Antibody Fv mutants against an HTH hxlR-type domain-containing protein

Target, from Bacteroidota: MRHTYHDIECCAAKVALDQISGKWKPIIIFHLSAGPRRFSELWREIPRVSKKVMLEQLRQLEAATLVERTVHNGFPPEVTYHLSGKGQQLAPILQQLEQWALTHIEGVVQIS

Starting VH and VL: VH: QVQLVQSGAEVKKPGASVKVSCKASGYSLTYSRMSWVRQAPGQGLEWMGVIYSSGSANYAQKLQGRVTMTTDTSTSTAYMELRSLRSDDTAVYYCARQLFLGMNVWGQGTTVTVSS VL: DIQMTQSPSSLSASVGDRVTITCRASEDILYDLSWYQQKPGKAPKLLIYAADNLQTGVPSRFSGSGSGTDFTLTISSLQPEDFATYYCQQGWSGITFGQGTKLEIK

Computed backbone of the complex, before any changes:
């Protein structure tokens, strides 16, 4: 039997943070809080993320039901990403967290 | 303590350009975005665009091609340049710190008058 | 573009009155609606974001409600400093403002 350092305490706040943690997910959510984006538009707004990494992040956000894809009929078909209703309700919470960080934390960890 | 201070009033002729500056104090532009909003005399508010901390920008469709927004993080200053000015560009121009949803800190405004 | 229509365009009221201002979006914007106050010659001030979240430092007499297409700003008991123009703003697809509601002393 392998005994880890100790079992991680789990709480609803940690579960929520795990779904949006990492270098890119909060940044993607921020940009989508300002409306739907085509992939190329989103990628242009977030320099230094690779296309492969951004697709992976978007898939993870879709799996968490925070982001949705819409395929628009036409030739060629247009795909846009947007916050789901659940993702939209998270945005004001993230605004409050951002305001707290801007007030209390010098050298905030990451911006793009 | 957090403050956005804009450059002074400008008078321009049609066809010219204007570049308005917006200096942030009490926080770093590295960690936030800046929106620009204008208000023609006696009129409502019109969003012009946003410059992200990364240097990328999104512009209102009606202004696409005429506006450029930039930042200089070493001087904590954002800039908005509007080209090919017309008389209907006469307005007060505001910079505002953009959070996820709201613009929670605004500059004092810069009056730009376009007249021949 | 999402159009934002405010009602009324202007309103006269007395100190102590309860005032309601409405904002209607031309399409569903979920909760992405902010309210701003602007006094003559001054920059706008954020009051409420995401329909019902009170911005830090804003008096509790201000409240917001609504979702989808219909939104309301309420001032429960008007104070002299509340006479101003009020704007709603959607952020669901681009950013657009309502035309404003001017609140004047009766």
């Amino acid at each position: 039997m392998r005994h880890t350092y100790h079992d991680i305490e789990c709480c609803a706040a940690k579960v929520a943070l795990d779904q949006i943690s990492g270098k890119w997910k909060p940044i993607i959510i921020f940009h989508l809080s300002a409306g739907p984006r085509r992939f190329s538009e989103l990628w242009r707004e977030i320099p230094r993320v690779s296309k492969k990494v951004m697709l992976e992040q978007l898939r993870q956000l879709e799996a968490a039901t925070l982001v949705e894809r819409t395929v628009h009929n036409g030739f060629p078909p247009e795909v846009t990403y947007h916050l789901s209703g659940k993702g939209q309700q998270l945005a004001p919470i993230l605004q409050q967290l951002e305001q707290w960080a801007l007030t209390h934390i010098e050298g905030v960890v990451q911006i793009s | 303590q957090v403050q956005l201070v804009q450059s002074g009033a400008e008078v321009k002729k049609p066809g010219a350009s204007v570049k308005v500056s917006c200096k942030a104090s009490g926080y770093s532009l590295t960690y936030s975005r800046m929106s620009w909003v204008r208000q023609a005399p006696g009129q409502g508010l019109e969003w012009m665009g946003v410059i992200y901390s990364s240097g990328s920008a999104n512009y209102a469709q009606k202004l696409q091609g005429r506006v450029t927004m930039t930042t200089d993080t070493s001087t904590s200053t954002a800039y908005m340049e509007l080209r090919s000015l017309r008389s209907d560009d006469t307005a007060v121009y505001y910079c505002a710190r953009q959070l996820f949803l709201g613009m929670n800190v605004w500059g004092q405004g810069t009056t730009v008058t376009v007249s021949s | 573009d999402i159009q934002m229509t405010q009602s009324p365009s202007s309103l006269s009221a007395s100190v102590g009155d309860r005032v309601t201002i409405t904002c209607r979006a031309s399409e569903d914007i979920l909760y992405d609606l902010s309210w701003y106050q602007q006094k003559p010659g001054k920059a706008p001030k954020l009051l409420i974001y995401a329909a019902d979240n009170l911005q830090t430092g804003v008096p509790s007499r201000f409240s917001g409600s609504g979702s989808g297409t219909d939104f309301t700003l309420t001032i429960s008991s008007l104070q002299p400093e509340d006479f101003a123009t009020y704007y709603c703003q959607q952020g669901w697809s681009g950013i657009t403002f309502g035309q404003g509601t001017k609140l004047e002393i009766k």

The site spans the target's helical stretches around Phe30 and from Gln88 to Leu102, with flanking patches near Glu45 and Val108. VH Phe100 sits centrally among target Ile29, Phe30 and Leu94, and VH Arg33 forms a salt bridge with target Glu98. Numbering is sequential along each chain. All structures and binding changes come from computational prediction, not measurement. Each mutant builds on the template, the best design so far.

Arginine in place of VH Asn58, phenylalanine in place of VH Leu101 and asparagine in place of VL Asp32 give much higher predicted affinity. Phe101 keeps leucine's contacts with target Ala91 and Pro92 and extends over Ser33 and Gln95. VL Asn32 hydrogen-bonds to the target's Ser33 backbone instead of Gln88. These changes may outweigh VH Arg58 losing hydrogen bonds to target Arg44 and Glu45 and approaching the like-charged Arg37. This mutant becomes the template.

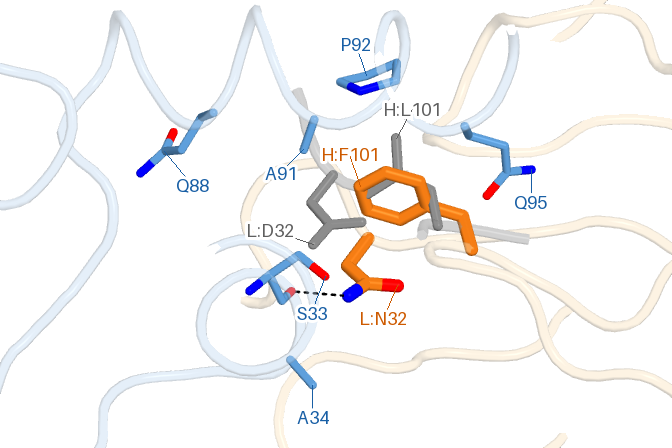
Phenylalanine in place of VH Leu101 and asparagine in place of VL Asp32 (old gray, new orange), with target Ser33, Gln88 and Pro92 in blue. Each close-up shows one of several predicted models, with close polar atoms joined by dashes; the discussion ignores those that don't recur across predictions.

Tyrosines in place of VL Leu30 and Asn53 are predicted to be harmless. The rings turn glancing contacts with target Gln88, Pro92 and Gln96 into fuller ones, without evident benefit. The template stays.

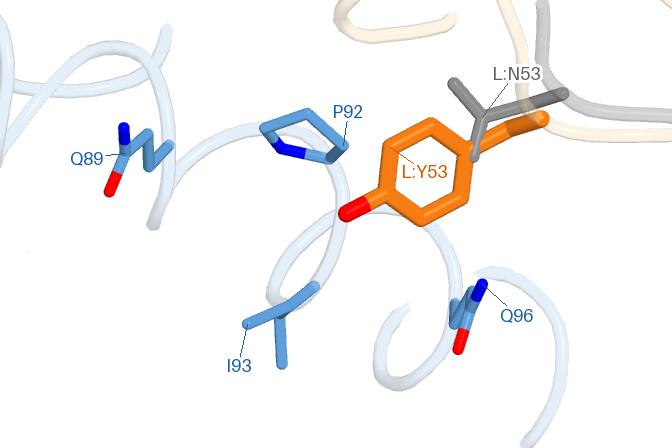
Tyrosine in place of VL Asn53, with target Pro92 and Gln96.

Glycine in place of VH Ser53, with those same two tyrosines, is computed to be unfavorable. The glycine is the only difference from the previous mutant, yet neither residue there steadily touches the target. The effect may be indirect, as VH Arg97 loses target Leu102 and VH Ser76 loses target Gln110.

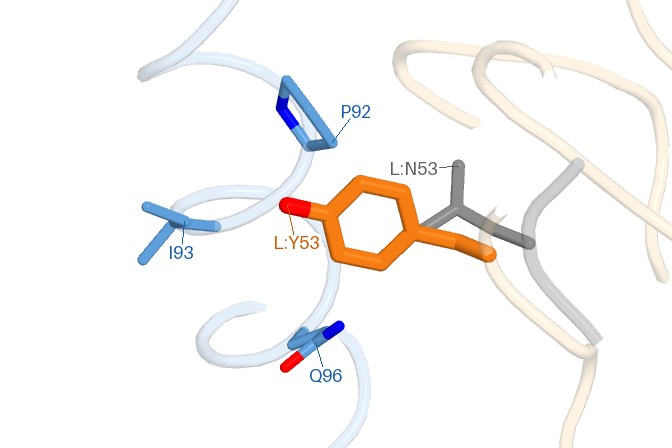
Tyrosine in place of VL Asn53, with target Pro92, Ile93 and Gln96.

Leucine in place of VH Phe101, glycine in place of VH Asn104, tyrosine in place of VL Leu30 and lysine in place of VL Tyr31 lower predicted affinity. Leucine covers less of the target, glycine drops a hydrogen bond to its Gln99, and lysine gives up its Gln88 and Pro92. Any of these could contribute.

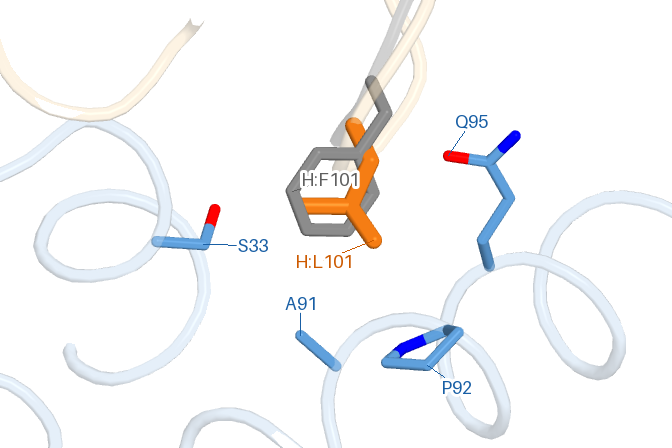
Leucine in place of VH Phe101, with target Ala91 and Pro92.

In VL, tyrosines in place of Leu30 and Asn53, glycine in place of Tyr31 and alanine in place of Ile95 are predicted to stabilize the complex. Glycine surrenders target Gln88 and Pro92, but the new tyrosines cover them. Position 95 makes no steady contact either way, while VL Trp92 gains target Ser33. The tyrosines alone change little, so the smaller residues may help the loops settle. This becomes the template.

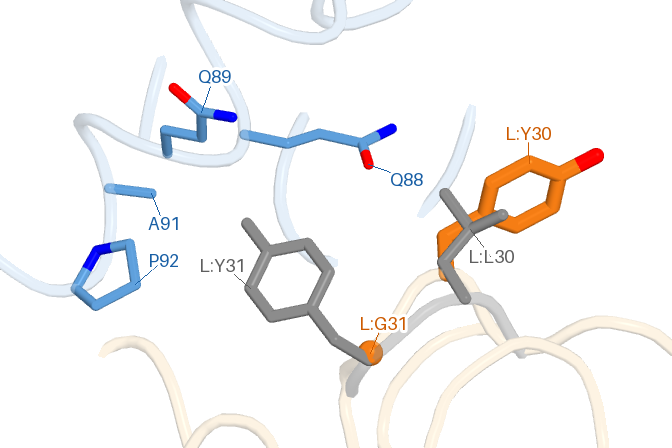
Glycine in place of VL Tyr31 and tyrosine in place of VL Leu30, with target Gln88 and Pro92.

In VH, histidines in place of Tyr27 and Phe100, glutamine in place of Ser28 and isoleucine in place of Arg58 are predicted to be very harmful. The Fv cannot be placed reliably, so its new contacts are unknown. Polar histidine plausibly suits target Ile29, Phe30 and Leu94 poorly.

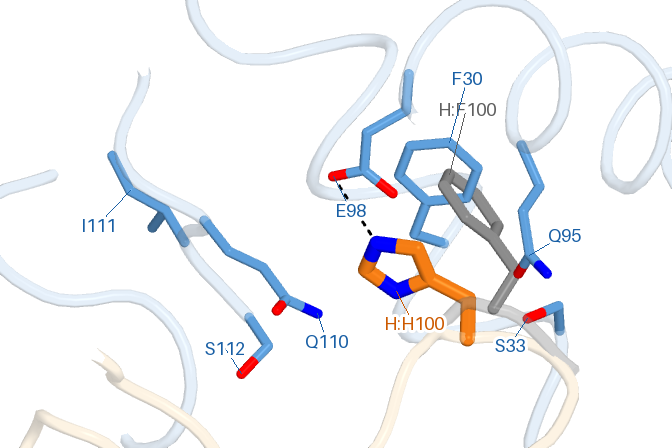
Histidine in place of VH Phe100, with target Phe30, Gln95 and Glu98.

With threonine in place of VH Tyr27, glutamate in place of VH Ser53, methionine in place of VH Phe100 and phenylalanine in place of VL Tyr53, predicted affinity is lower. Methionine retains target Phe30 and Leu94 but loses Ile29 and Glu98. Contacts at the other positions change little, suggesting that a ring fills the central site better than a flexible chain.

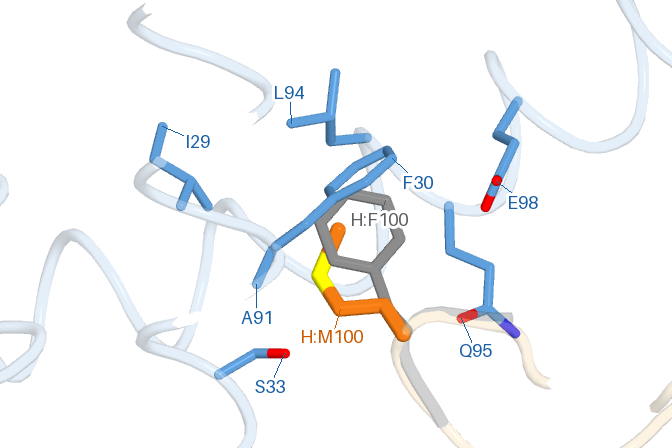
Methionine in place of VH Phe100, with target Ile29, Phe30 and Leu94.

Glycine in place of VH Ser54 and serine in place of VL Asp52 are predicted to be helpful. The VH position trades contact with target Pro47 for a brush with Arg48, and the VL position makes no steady contact before or after. The contacts do not explain the gain. Both mutations enter the template.

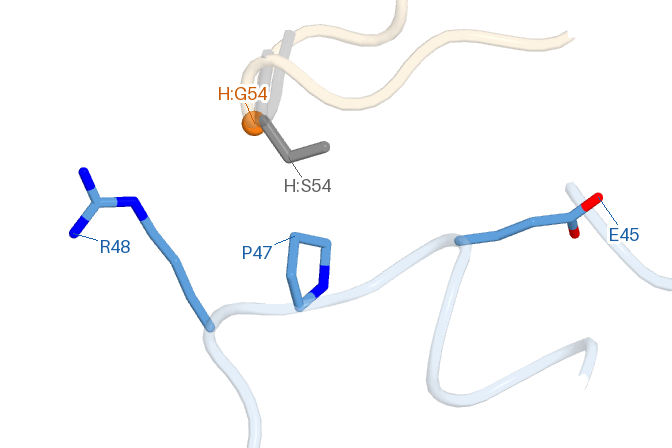
Glycine in place of VH Ser54, with target Pro47 and Arg48.

Asparagine in place of VH Gly26, leucine in place of VH Arg33, lysine in place of VH Phe101 and isoleucine in place of VL Tyr53 are predicted to destabilize the complex severely. No trustworthy arrangement emerges. Likely costs are removing the salt bridge to target Glu98 and putting charge where a ring covered the target's nonpolar Ala91 and Pro92.

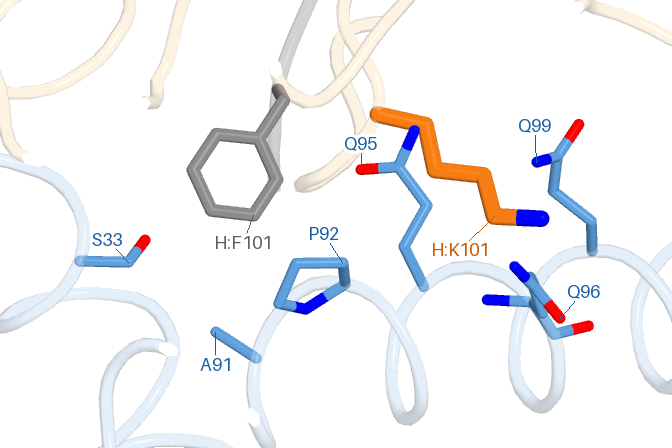
Lysine in place of VH Phe101, overlaid on the template's pose, with target Ala91, Pro92 and Gln95.

Leucines in place of VH Met34 and Phe101, glycine in place of VH Asn104 and lysine in place of VL Gly31 are computed to be strongly unfavorable. VH Leu101 again lacks the ring's reach to target Ser33 and Gln95, and VH Gly26 and Ser28 lose target Gln110. Both tests of restoring this leucine include the same glycine and lysine, so its share is uncertain.

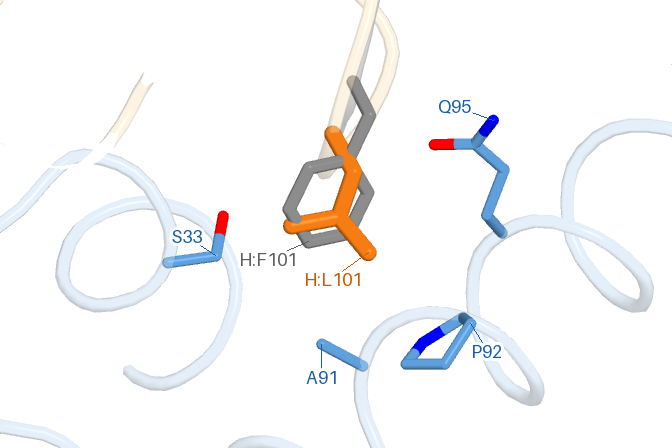
Leucine in place of VH Phe101, with target Ser33 and Gln95.

Serine in place of VH Gly26, alanine in place of VH Ser56, tyrosine in place of VH Arg58 and aspartate in place of VL Tyr30 give much lower predicted affinity. Tyrosine gains a hydrogen bond to target Glu45, but alanine loses one and aspartate only grazes target Gln88. The first VH loop also loses its backbone pairing with target Val108 and Gln110, perhaps because that shape needs glycine.

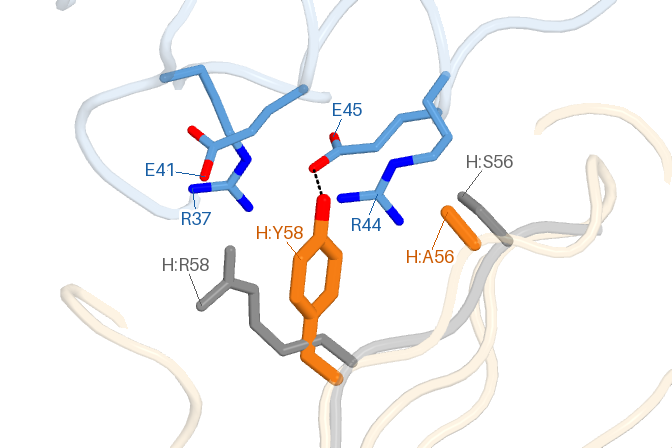
Alanine in place of VH Ser56 and tyrosine in place of VH Arg58, with target Arg37 and Glu45 and the template overlaid on the new pose.

Threonine in place of VH Gly26, proline in place of VH Phe100, valine in place of VH Asn104 and aspartate in place of VL Tyr49 are predicted to be very harmful. The binding geometry is unresolved. Proline removes the central aromatic ring and constrains the backbone, while aspartate probably cannot reproduce tyrosine's contacts with target Gln95 and Gln96.

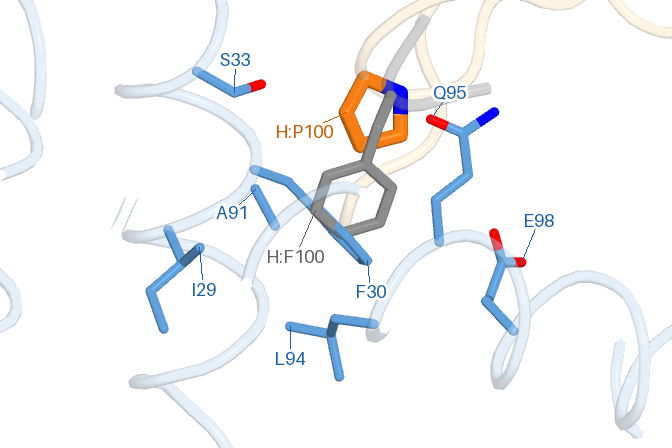
Proline in place of VH Phe100, with target Ile29, Phe30 and Leu94.

With threonine in place of VH Gly26, serine in place of VH Tyr52 and leucines in place of VL Tyr30 and Trp92, predicted affinity is far lower. The Fv shifts. VH Ser52 loses target Phe30, VL Leu92 loses target Ser33 and Pro36, and the pairing with target Val108 and Gln110 disappears again. Smaller side chains probably cannot span what these rings cover.

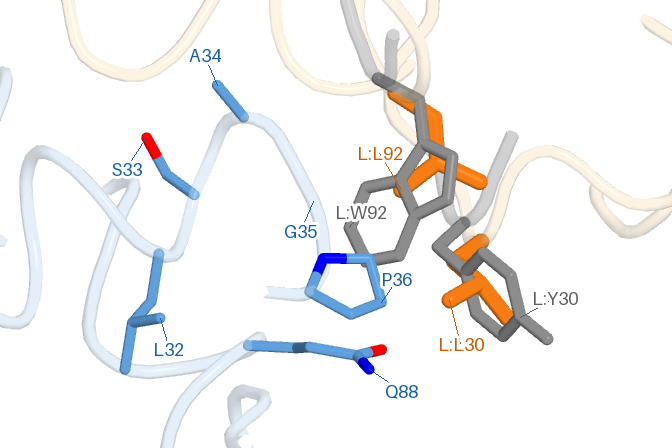
Leucines in place of VL Trp92 and Tyr30, with target Ser33, Pro36 and Gln88.

Serine in place of VH Gly54 and valine in place of VL Ile29 are computed to be unfavorable. Serine hydrogen-bonds to the target's Glu45 backbone and touches its Pro47, which VH Ser56 loses. Neither VL residue steadily touches the target. The added hydrogen bond brings no net gain, and the cause is unclear.

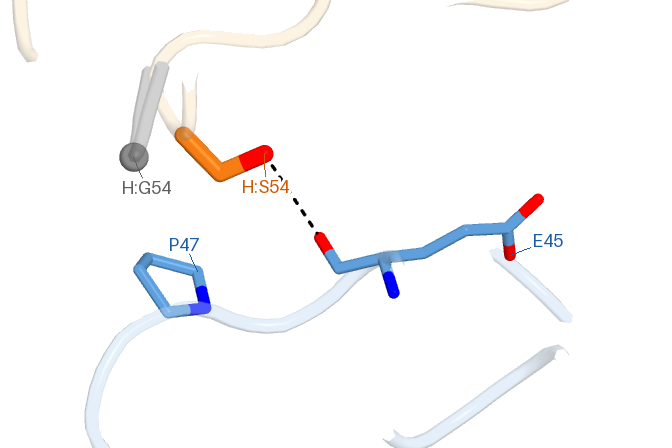
Serine in place of VH Gly54, with target Glu45 and Pro47.

Those two mutations plus glycine in place of VH Ser53 leave predicted affinity about level with the template, which stays. VH Ser54 bonds to the backbone of target Arg44 and Glu45. VH Tyr31 gains target Lys23, Trp24 and Ile27, possibly offsetting lost pairing with Val108 and Gln110. Glycine at VH 53, costly earlier, appears helpful in this context.

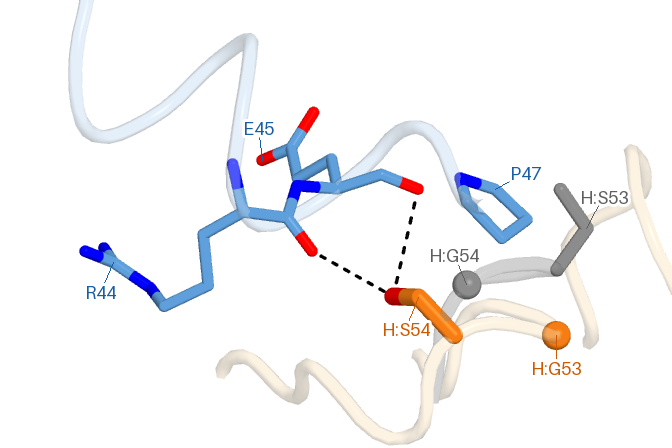
Serine in place of VH Gly54 and glycine in place of VH Ser53, with target Arg44, Glu45 and Pro47 and the template overlaid on the new pose.

The best design is the template that acquires VH Gly54 and VL Ser52, with predicted affinity far above the start: VH: QVQLVQSGAEVKKPGASVKVSCKASGYSLTYSRMSWVRQAPGQGLEWMGVIYSGGSARYAQKLQGRVTMTTDTSTSTAYMELRSLRSDDTAVYYCARQLFFGMNVWGQGTTVTVSS VL: DIQMTQSPSSLSASVGDRVTITCRASEDIYGNLSWYQQKPGKAPKLLIYAASYLQTGVPSRFSGSGSGTDFTLTISSLQPEDFATYYCQQGWSGATFGQGTKLEIK

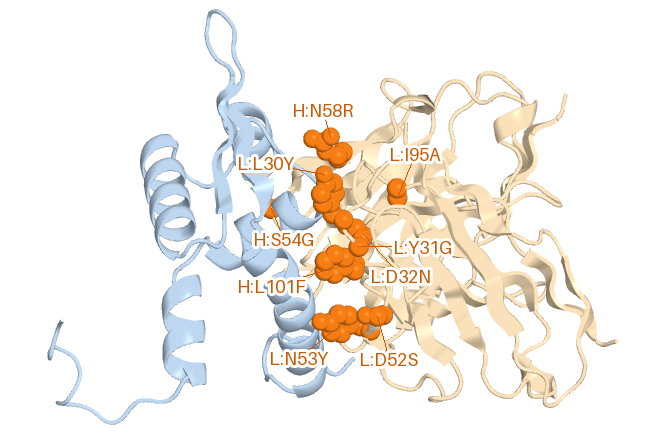
The final complex, target pale blue and binder pale orange, with side chains that differ from the start as orange spheres.

The predictions favor phenylalanines at VH 100 and 101, against target Ile29, Phe30, Ala91, Pro92 and Leu94, with backbone hydrogen bonds to target Gln95. Around them they favor a positive charge at VH 33 facing target Glu98, glycine at VH 26 pairing with target Gln110, and aromatic rings at VH 52 and VL 30, 49 and 92. Glycines at VH 54 and VL 31 accompany gains. They disfavor shrinking the central rings, making them polar or charged, and disturbing the first VH loop without compensating contacts. Because mutations come in groups, these preferences remain inferences.